# Nanobody variants against a Rhodobacterales UPF0033 domain-containing protein

Target, the UPF0033 domain-containing protein: MDTDAYDPGIPPDLVIDTRGLLCPLPVLRARKALKALEPGAILEMSADDPAARIDVPHFCTEQGHVLLSLREDGADLVFRLRKGG

Starting nanobody (VHH), numbered sequentially along the chain: EVQLVESGGGLVQPGGSLTLSCAASGFTFSDYIMAWYRQAPGKKRELVAGIFTDGGTRYADSVKGRFTISRDNAKNSVYLQMNSLRAEDTAVYYCAAFTSGTKSWVPFELYWGQGTLVTVSS

Here is the predicted structure of the unmutated complex.
Amino acid sequence: MDTDAYDPGIPPDLVIDTRGLLCPLPVLRARKALKALEPGAILEMSADDPAARIDVPHFCTEQGHVLLSLREDGADLVFRLRKGG
Amino acid sequence: EVQLVESGGGLVQPGGSLTLSCAASGFTFSDYIMAWYRQAPGKKRELVAGIFTDGGTRYADSVKGRFTISRDNAKNSVYLQMNSLRAEDTAVYYCAAFTSGTKSWVPFELYWGQGTLVTVSS
């Protein structure tokens, strides 16, 4: 059991799609979505702005969330993160 | 064992320059995004600059045109050239390394160095 290791079999509590949005909109959408979740909940977010490869990890560090895992296929990015307390 | 070791910090006058270095070991350096963060007393740690595995860069607005991030994959090192330094650049600067993505899900990893102090004061 290790909920801090990534586990692609655990379903997220919420999924948002920020593809087509440019910095800073993807992280602003993630911030809004996370307000609706309890600490420990998992958000999955899609993005296709290449800046998200830095902005999402930075957002998590800045806001105290844990970025768990990511996937990238061409321009398409998917992140899973856990809301911090 | 992953290690990130920063060097090059020190005391410098406003308008001066410094080069920070970060030597990395314990992971495949060319597969990681490298970044510099800084933290001033009483403030949150903030992104200064990042450099992707393909060499693309991203800068905080407050440092654009003054700071340059670069990497040397043969030396497992990332650098921050800081020019036109100001008092507000005074902070502990941290090297960071984090995972870039692949077509498969991969765990996100974030590693931090211990920091190097930069003081900009007359």

All structures and effects on binding are computed predictions, not measurements.

## 1. R58K+F108Y

Pairing R58K in CDR2 with F108Y in CDR3 makes the modelled interaction much weaker than that of the starting baseline. Originally, R58 forms a salt bridge with target D55, and F108 lies against target P57, L67 and L70. The variant cannot be placed reliably. A hydroxyl may suit that nonpolar patch poorly, but the two swaps are not separated here.

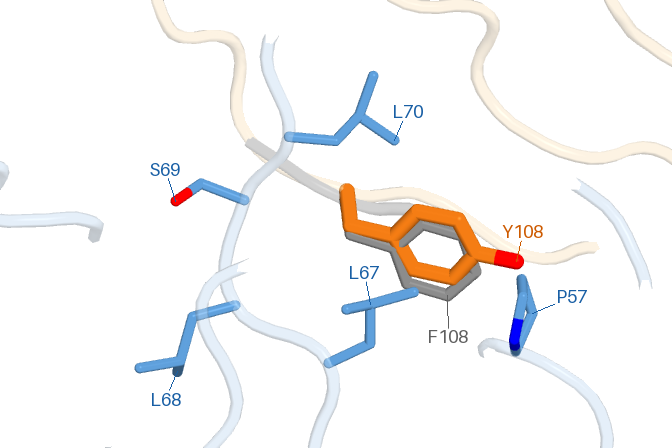
F108Y beside target P57, L67, L68 and L70, with the old side chain gray, the new one orange and target residues blue. Each close-up shows one of several predicted models, with close polar atoms joined by dashes; the description keeps to bonds found in a majority of the models.

## 2. F108M

F108M alone also weakens the modelled interaction sharply. Besides its nonpolar contacts, F108 makes a backbone hydrogen bond with target strand residue L68. Methionine yields no dependable binding geometry, suggesting that a flexible hydrophobic chain cannot stand in for the flat ring.

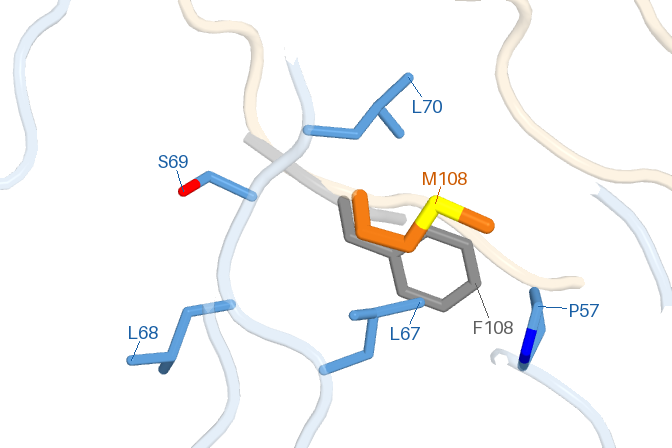
F108M with target P57, L67, L68 and L70.

## 3. W105L

With W105L in CDR3, the modelled interaction gets far weaker. The tryptophan spreads across target Y6, P8, E44, S69, L70, R71, V78 and R80. The leucine variant has no trustworthy placement, plausibly because the smaller side chain cannot cover this broad surface.

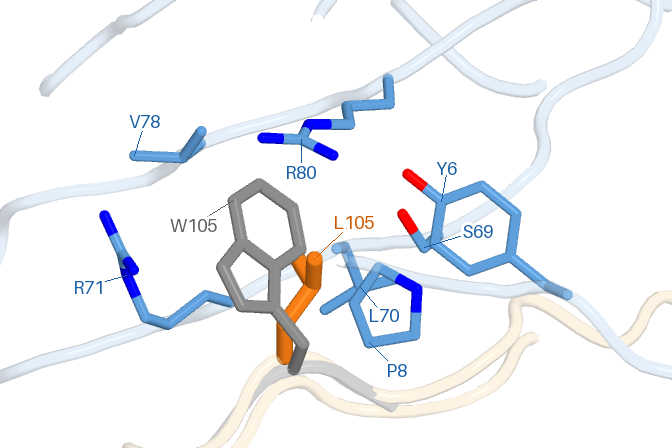
W105L among target Y6, P8, S69, R71, V78 and R80.

## 4. F52Y

The CDR2 swap F52Y leaves the modelled interaction essentially unchanged. Tyrosine keeps the ring's contacts with target helix residues R53 and I54 and adds a hydrogen bond to the backbone of target P50. That bond brings no evident gain, and F52 stays.

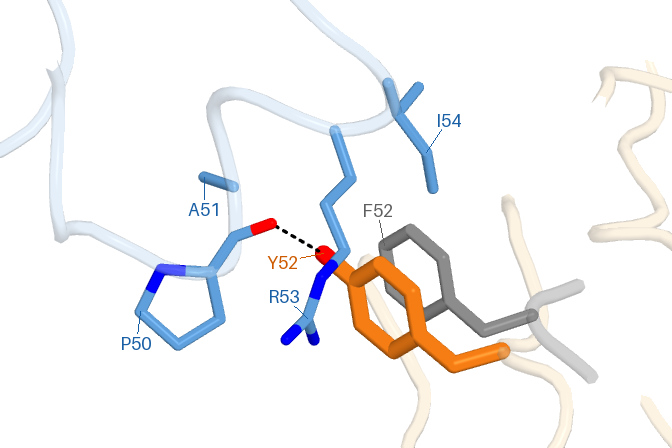
F52Y near target P50, A51, R53 and I54.

## 5. G101P

G101P in CDR3 makes the modelled interaction stronger and enters the baseline. Glycine only grazes target L70 and E72, whereas proline rests against target R53, L70, R71 and E72. Its ring probably fills space between helix and strand, and may also stiffen the loop. Elsewhere, binder Y37 gains a hydrogen bond to target H58. Binder K103 loses its backbone hydrogen bond with target E72 and its contact with D73, and binder W105 leaves target E44.

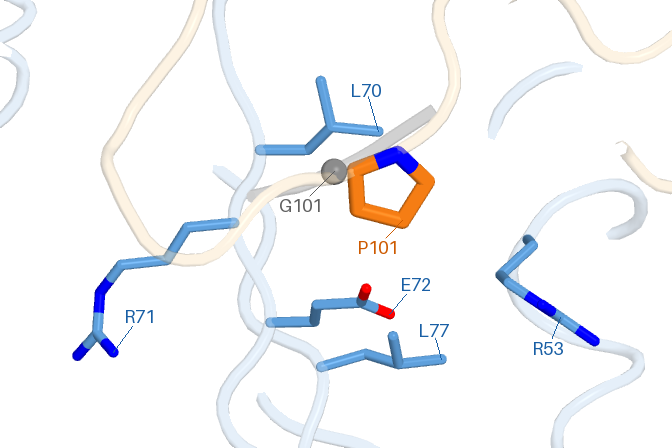
G101P with target R53, L70, R71, E72 and L77.

## 6. F52Y+F98E

Combining F52Y with the CDR3 swap F98E greatly weakens the modelled interaction. In the baseline, F98 meets target I54 and P57; the variant's contacts are too uncertain to read. Burying a carboxylate against those nonpolar residues is likely to be costly, although F98E is not examined alone.

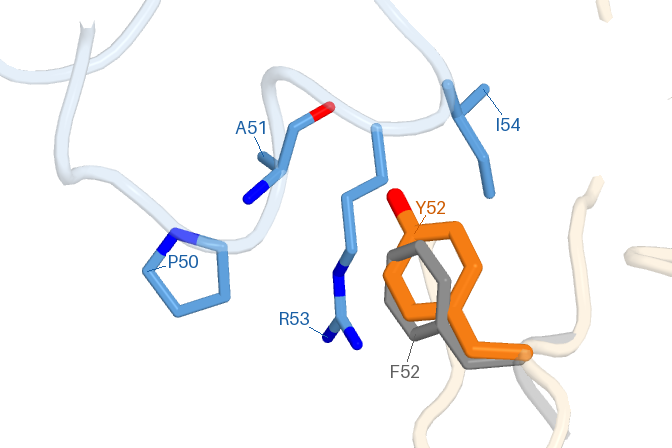
F52Y near target P50, R53 and I54, with the variant overlaid on the earlier design's pose.

## 7. F52D

The modelled interaction holds about level with F52D. Aspartate trades ring contacts with target R53 and I54 for a salt bridge to R53, while binder framework residue L47 loses contact with target I54. The charge pair may roughly offset the lost packing. The baseline keeps F52.

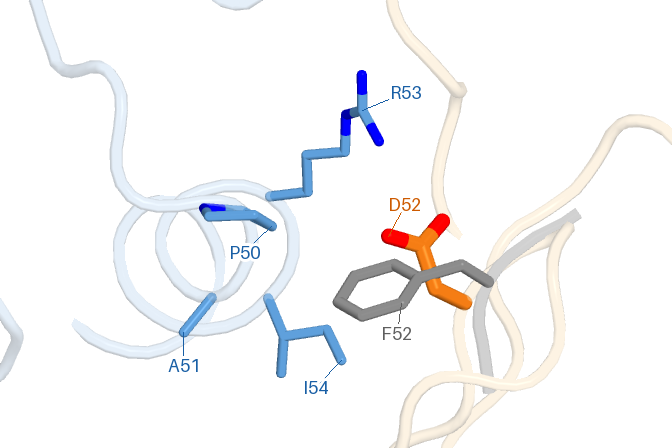
F52D beside target P50, A51, R53 and I54.

## 8. G50Y+P101L

G50Y in CDR2 together with P101L gives a far weaker modelled interaction. G50 sits at the edge of contact with target I54, and P101 fits between the target's helix and strand. No reliable complex emerges for the variant. Either larger side chain could crowd the interface, and removing proline could also loosen CDR3.

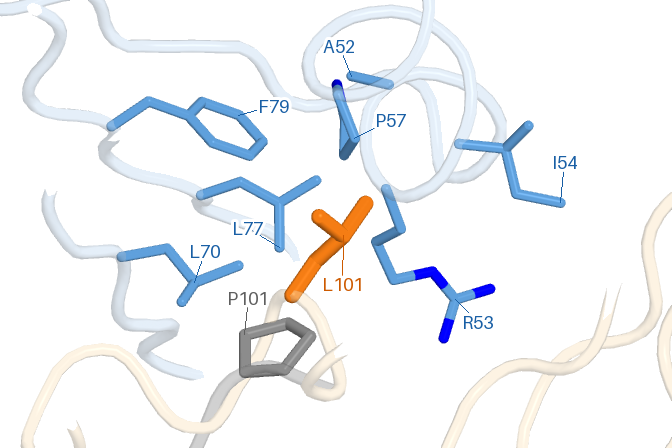
P101L near target R53, I54, P57, L70 and L77, with the variant superposed on the earlier design's pose.

## 9. R58K

On its own, R58K makes little difference to the modelled interaction and is not retained. Lysine preserves the salt bridge with target D55, while its packing shifts from target A51 and D55 to I54. This tolerance points to F108Y as the likelier liability in variant 1, though the baseline has since changed.

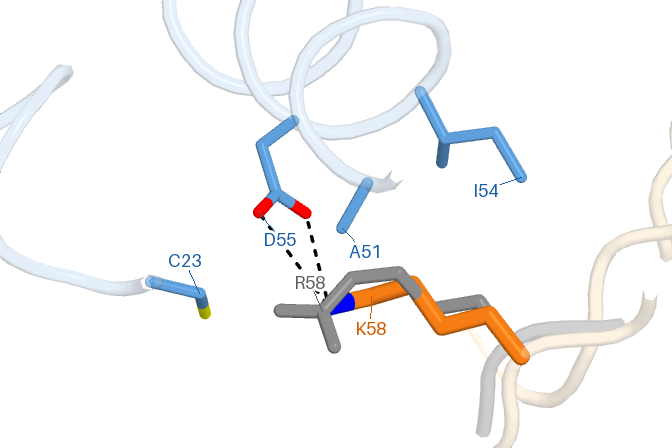
R58K with target C23, A51, I54 and D55.

## 10. F52Y

Applied alone to the baseline carrying P101, F52Y weakens the modelled interaction. Tyrosine again contacts target R53 and I54 and bonds to the P50 backbone, but the hydrogen bond from binder Y37 to target H58 disappears. The starting design lacks that bond, which may explain why the same swap is neutral in variant 4.

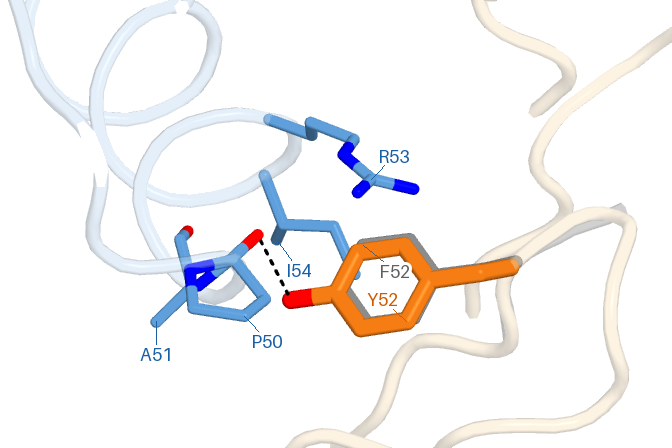
F52Y alongside target P50, A51, R53 and I54.

## 11. K103S

K103S in CDR3 has no appreciable effect on the modelled interaction, so K103 remains. Both lysine and serine merely brush target R71 and E72, consistent with a peripheral side chain. An added contact between binder P101 and target L77 brings no clear benefit.

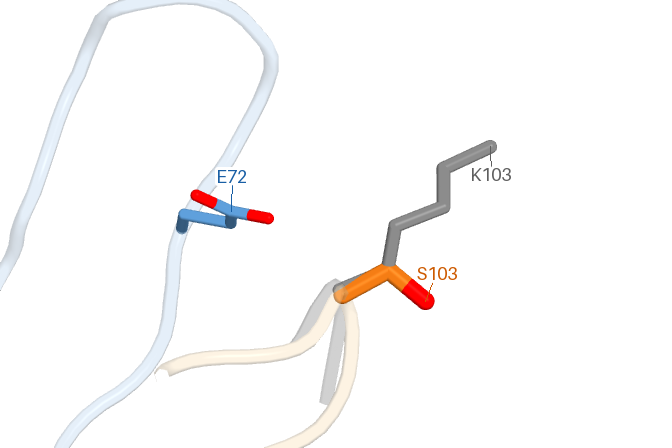
K103S next to target E72.

## 12. S104A

After the neighbouring swap S104A, the modelled interaction is about as strong as before. Either residue makes only marginal contact with target L70 and R71, so the serine hydroxyl appears dispensable. Binder W105 loses its contact with target Y6 without apparent cost. The baseline is unchanged.

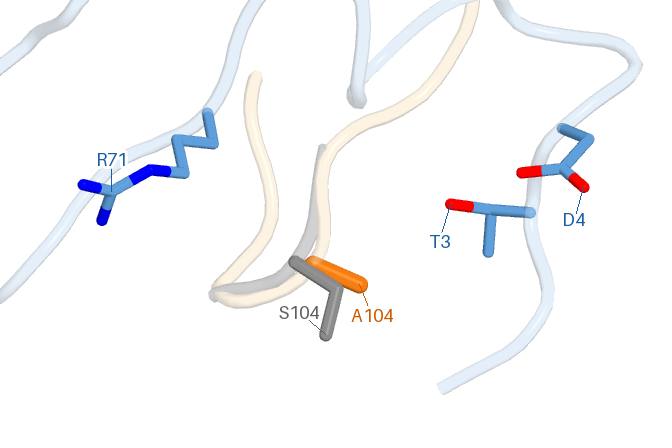
S104A with target T3, D4 and R71.

## 13. F108I

The modelled interaction becomes much weaker with F108I. The phenyl ring's fit against target P57, L67 and L70 gives way to an uncertain placement. Isoleucine is hydrophobic but shorter and branched near the backbone; together with the methionine result, this suggests that shape matters as well as nonpolar character.

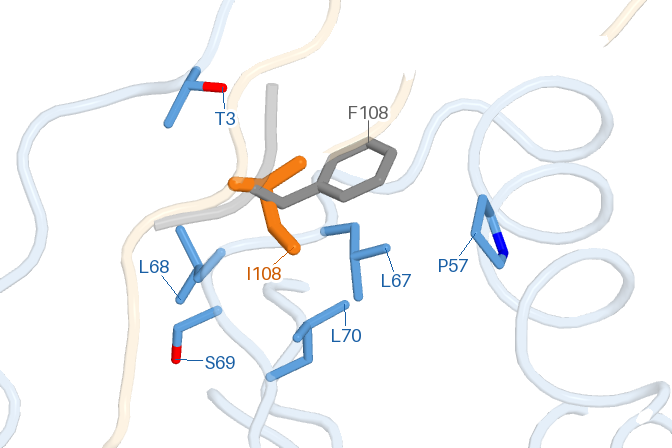
F108I beside target P57, L67, L68 and L70.

## 14. W105N

W105N weakens the modelled interaction severely. In this baseline, tryptophan reaches target Y6, P8, S69, L70, R71, V78, F79 and R80, of which asparagine retains only R71. A new contact from binder P101 to target L77 does not compensate. Since nonpolar leucine and polar asparagine both fare poorly, the breadth of the indole ring is probably what counts.

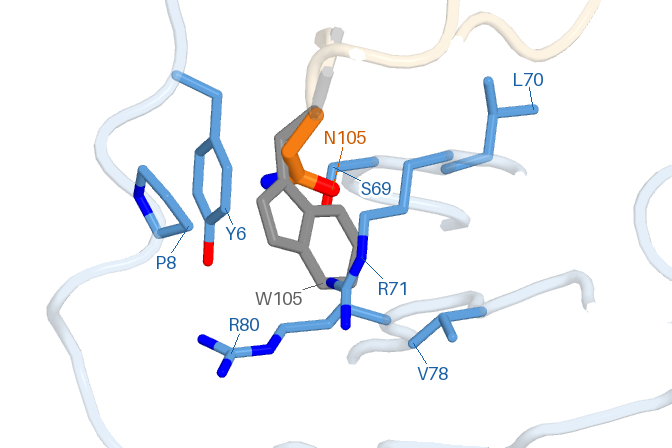
W105N among target Y6, P8, S69, R71, V78 and R80.

## 15. P101V

A much weaker modelled interaction follows from P101V. Proline nestles against target R53, L70, R71 and E72, but the valine variant cannot be positioned with confidence. The residues are similar in size, so proline's ring shape or its restraint on the backbone seems more important than bulk.

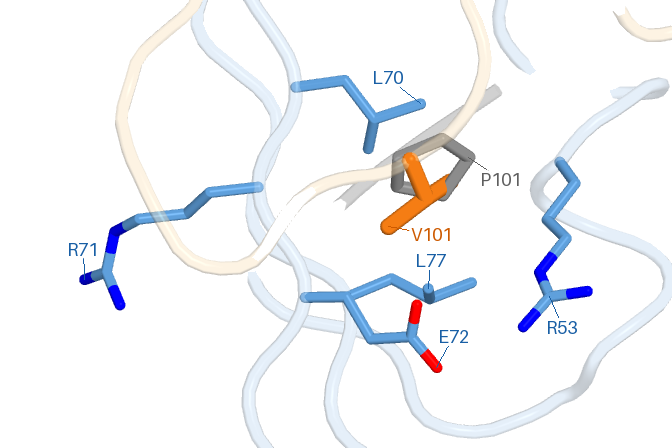
P101V near target R53, L70, R71, E72 and L77.

## 16. R58Y+S104E

With R58Y+S104E, the modelled interaction gets stronger, and both swaps join the baseline. Position 58 gives up target A51 and the D55 salt bridge to lay an aromatic ring against target I54. E104, like serine, only skims target L70 and R71. Binder P101 gains target L77, while binder I33 and W105 lose target I54 and Y6, respectively. Nonpolar packing by tyrosine or a longer-range attraction between glutamate and target R71 could contribute, but neither swap can be credited individually.

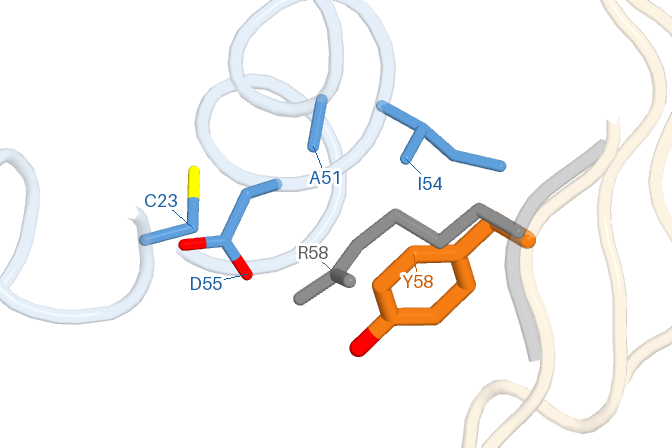
R58Y with target C23, A51, I54 and D55.

## 17. F98L

F98L in CDR3 strengthens the modelled interaction and is carried forward. Phenylalanine touches target I54 and P57, whereas leucine keeps only P57. The contacts do not explain the gain, though a smaller nonpolar side chain might sit more comfortably against the helix.

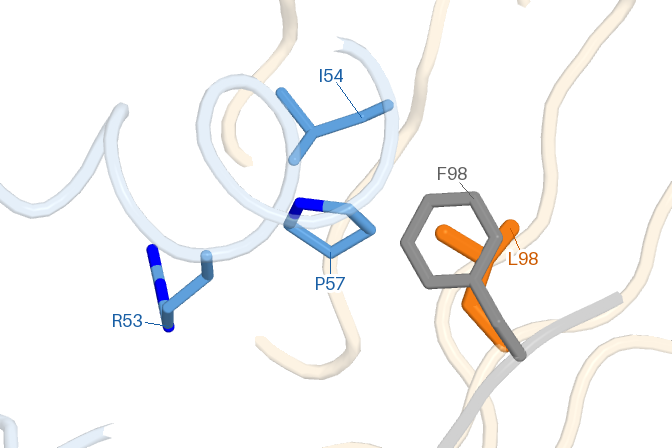
F98L beside target R53, I54 and P57.

## The resulting design and the target's preferences

The best design overall carries R58Y+F98L+G101P+S104E. Its modelled interaction is far stronger than that of the starting nanobody, and its interface is predicted with confidence.

Final sequence: EVQLVESGGGLVQPGGSLTLSCAASGFTFSDYIMAWYRQAPGKKRELVAGIFTDGGTYYADSVKGRFTISRDNAKNSVYLQMNSLRAEDTAVYYCAALTSPTKEWVPFELYWGQGTLVTVSS

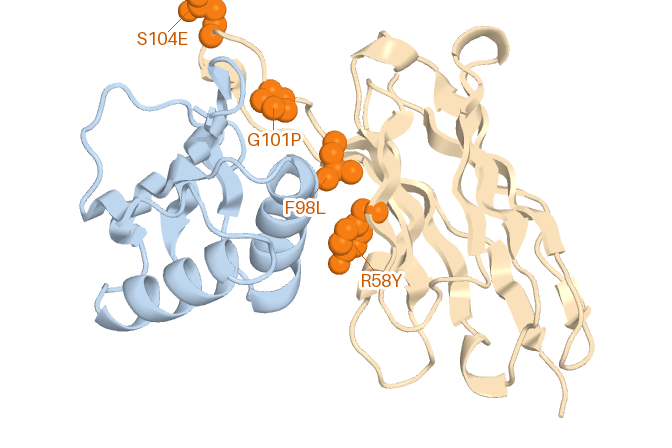
The whole final complex, with the target pale blue, the binder pale orange and side chains that differ from the start as orange spheres.

The predictions favor a CDR3 that runs along the target strand, with binder T102, V106 and F108 making backbone hydrogen bonds to target E72, L70 and L68, respectively. Three ring-bearing residues appear to carry this interface. Position 101 calls for proline between target R53 and the strand, position 105 for tryptophan across target S69 to R71, V78 and R80, and position 108 for phenylalanine against target P57, L67 and L70.

Facing the target helix, the predictions favor leucine over phenylalanine at binder position 98, and tyrosine at 58 when accompanied by E104. Other binder positions are more permissive: 52 accepts either phenylalanine or an aspartate paired with target R53, 103 tolerates serine, and 104 tolerates alanine.

The predictions argue against shrinking W105, replacing P101 with valine or F108 with an aliphatic residue, and placing tyrosine at 52 once P101 is present. F108Y, F98E and G50Y+P101L also warrant caution, although the evidence comes only from paired swaps. On this surface, a well-fitting shape appears to do more for predicted binding than an added hydrogen bond or salt bridge.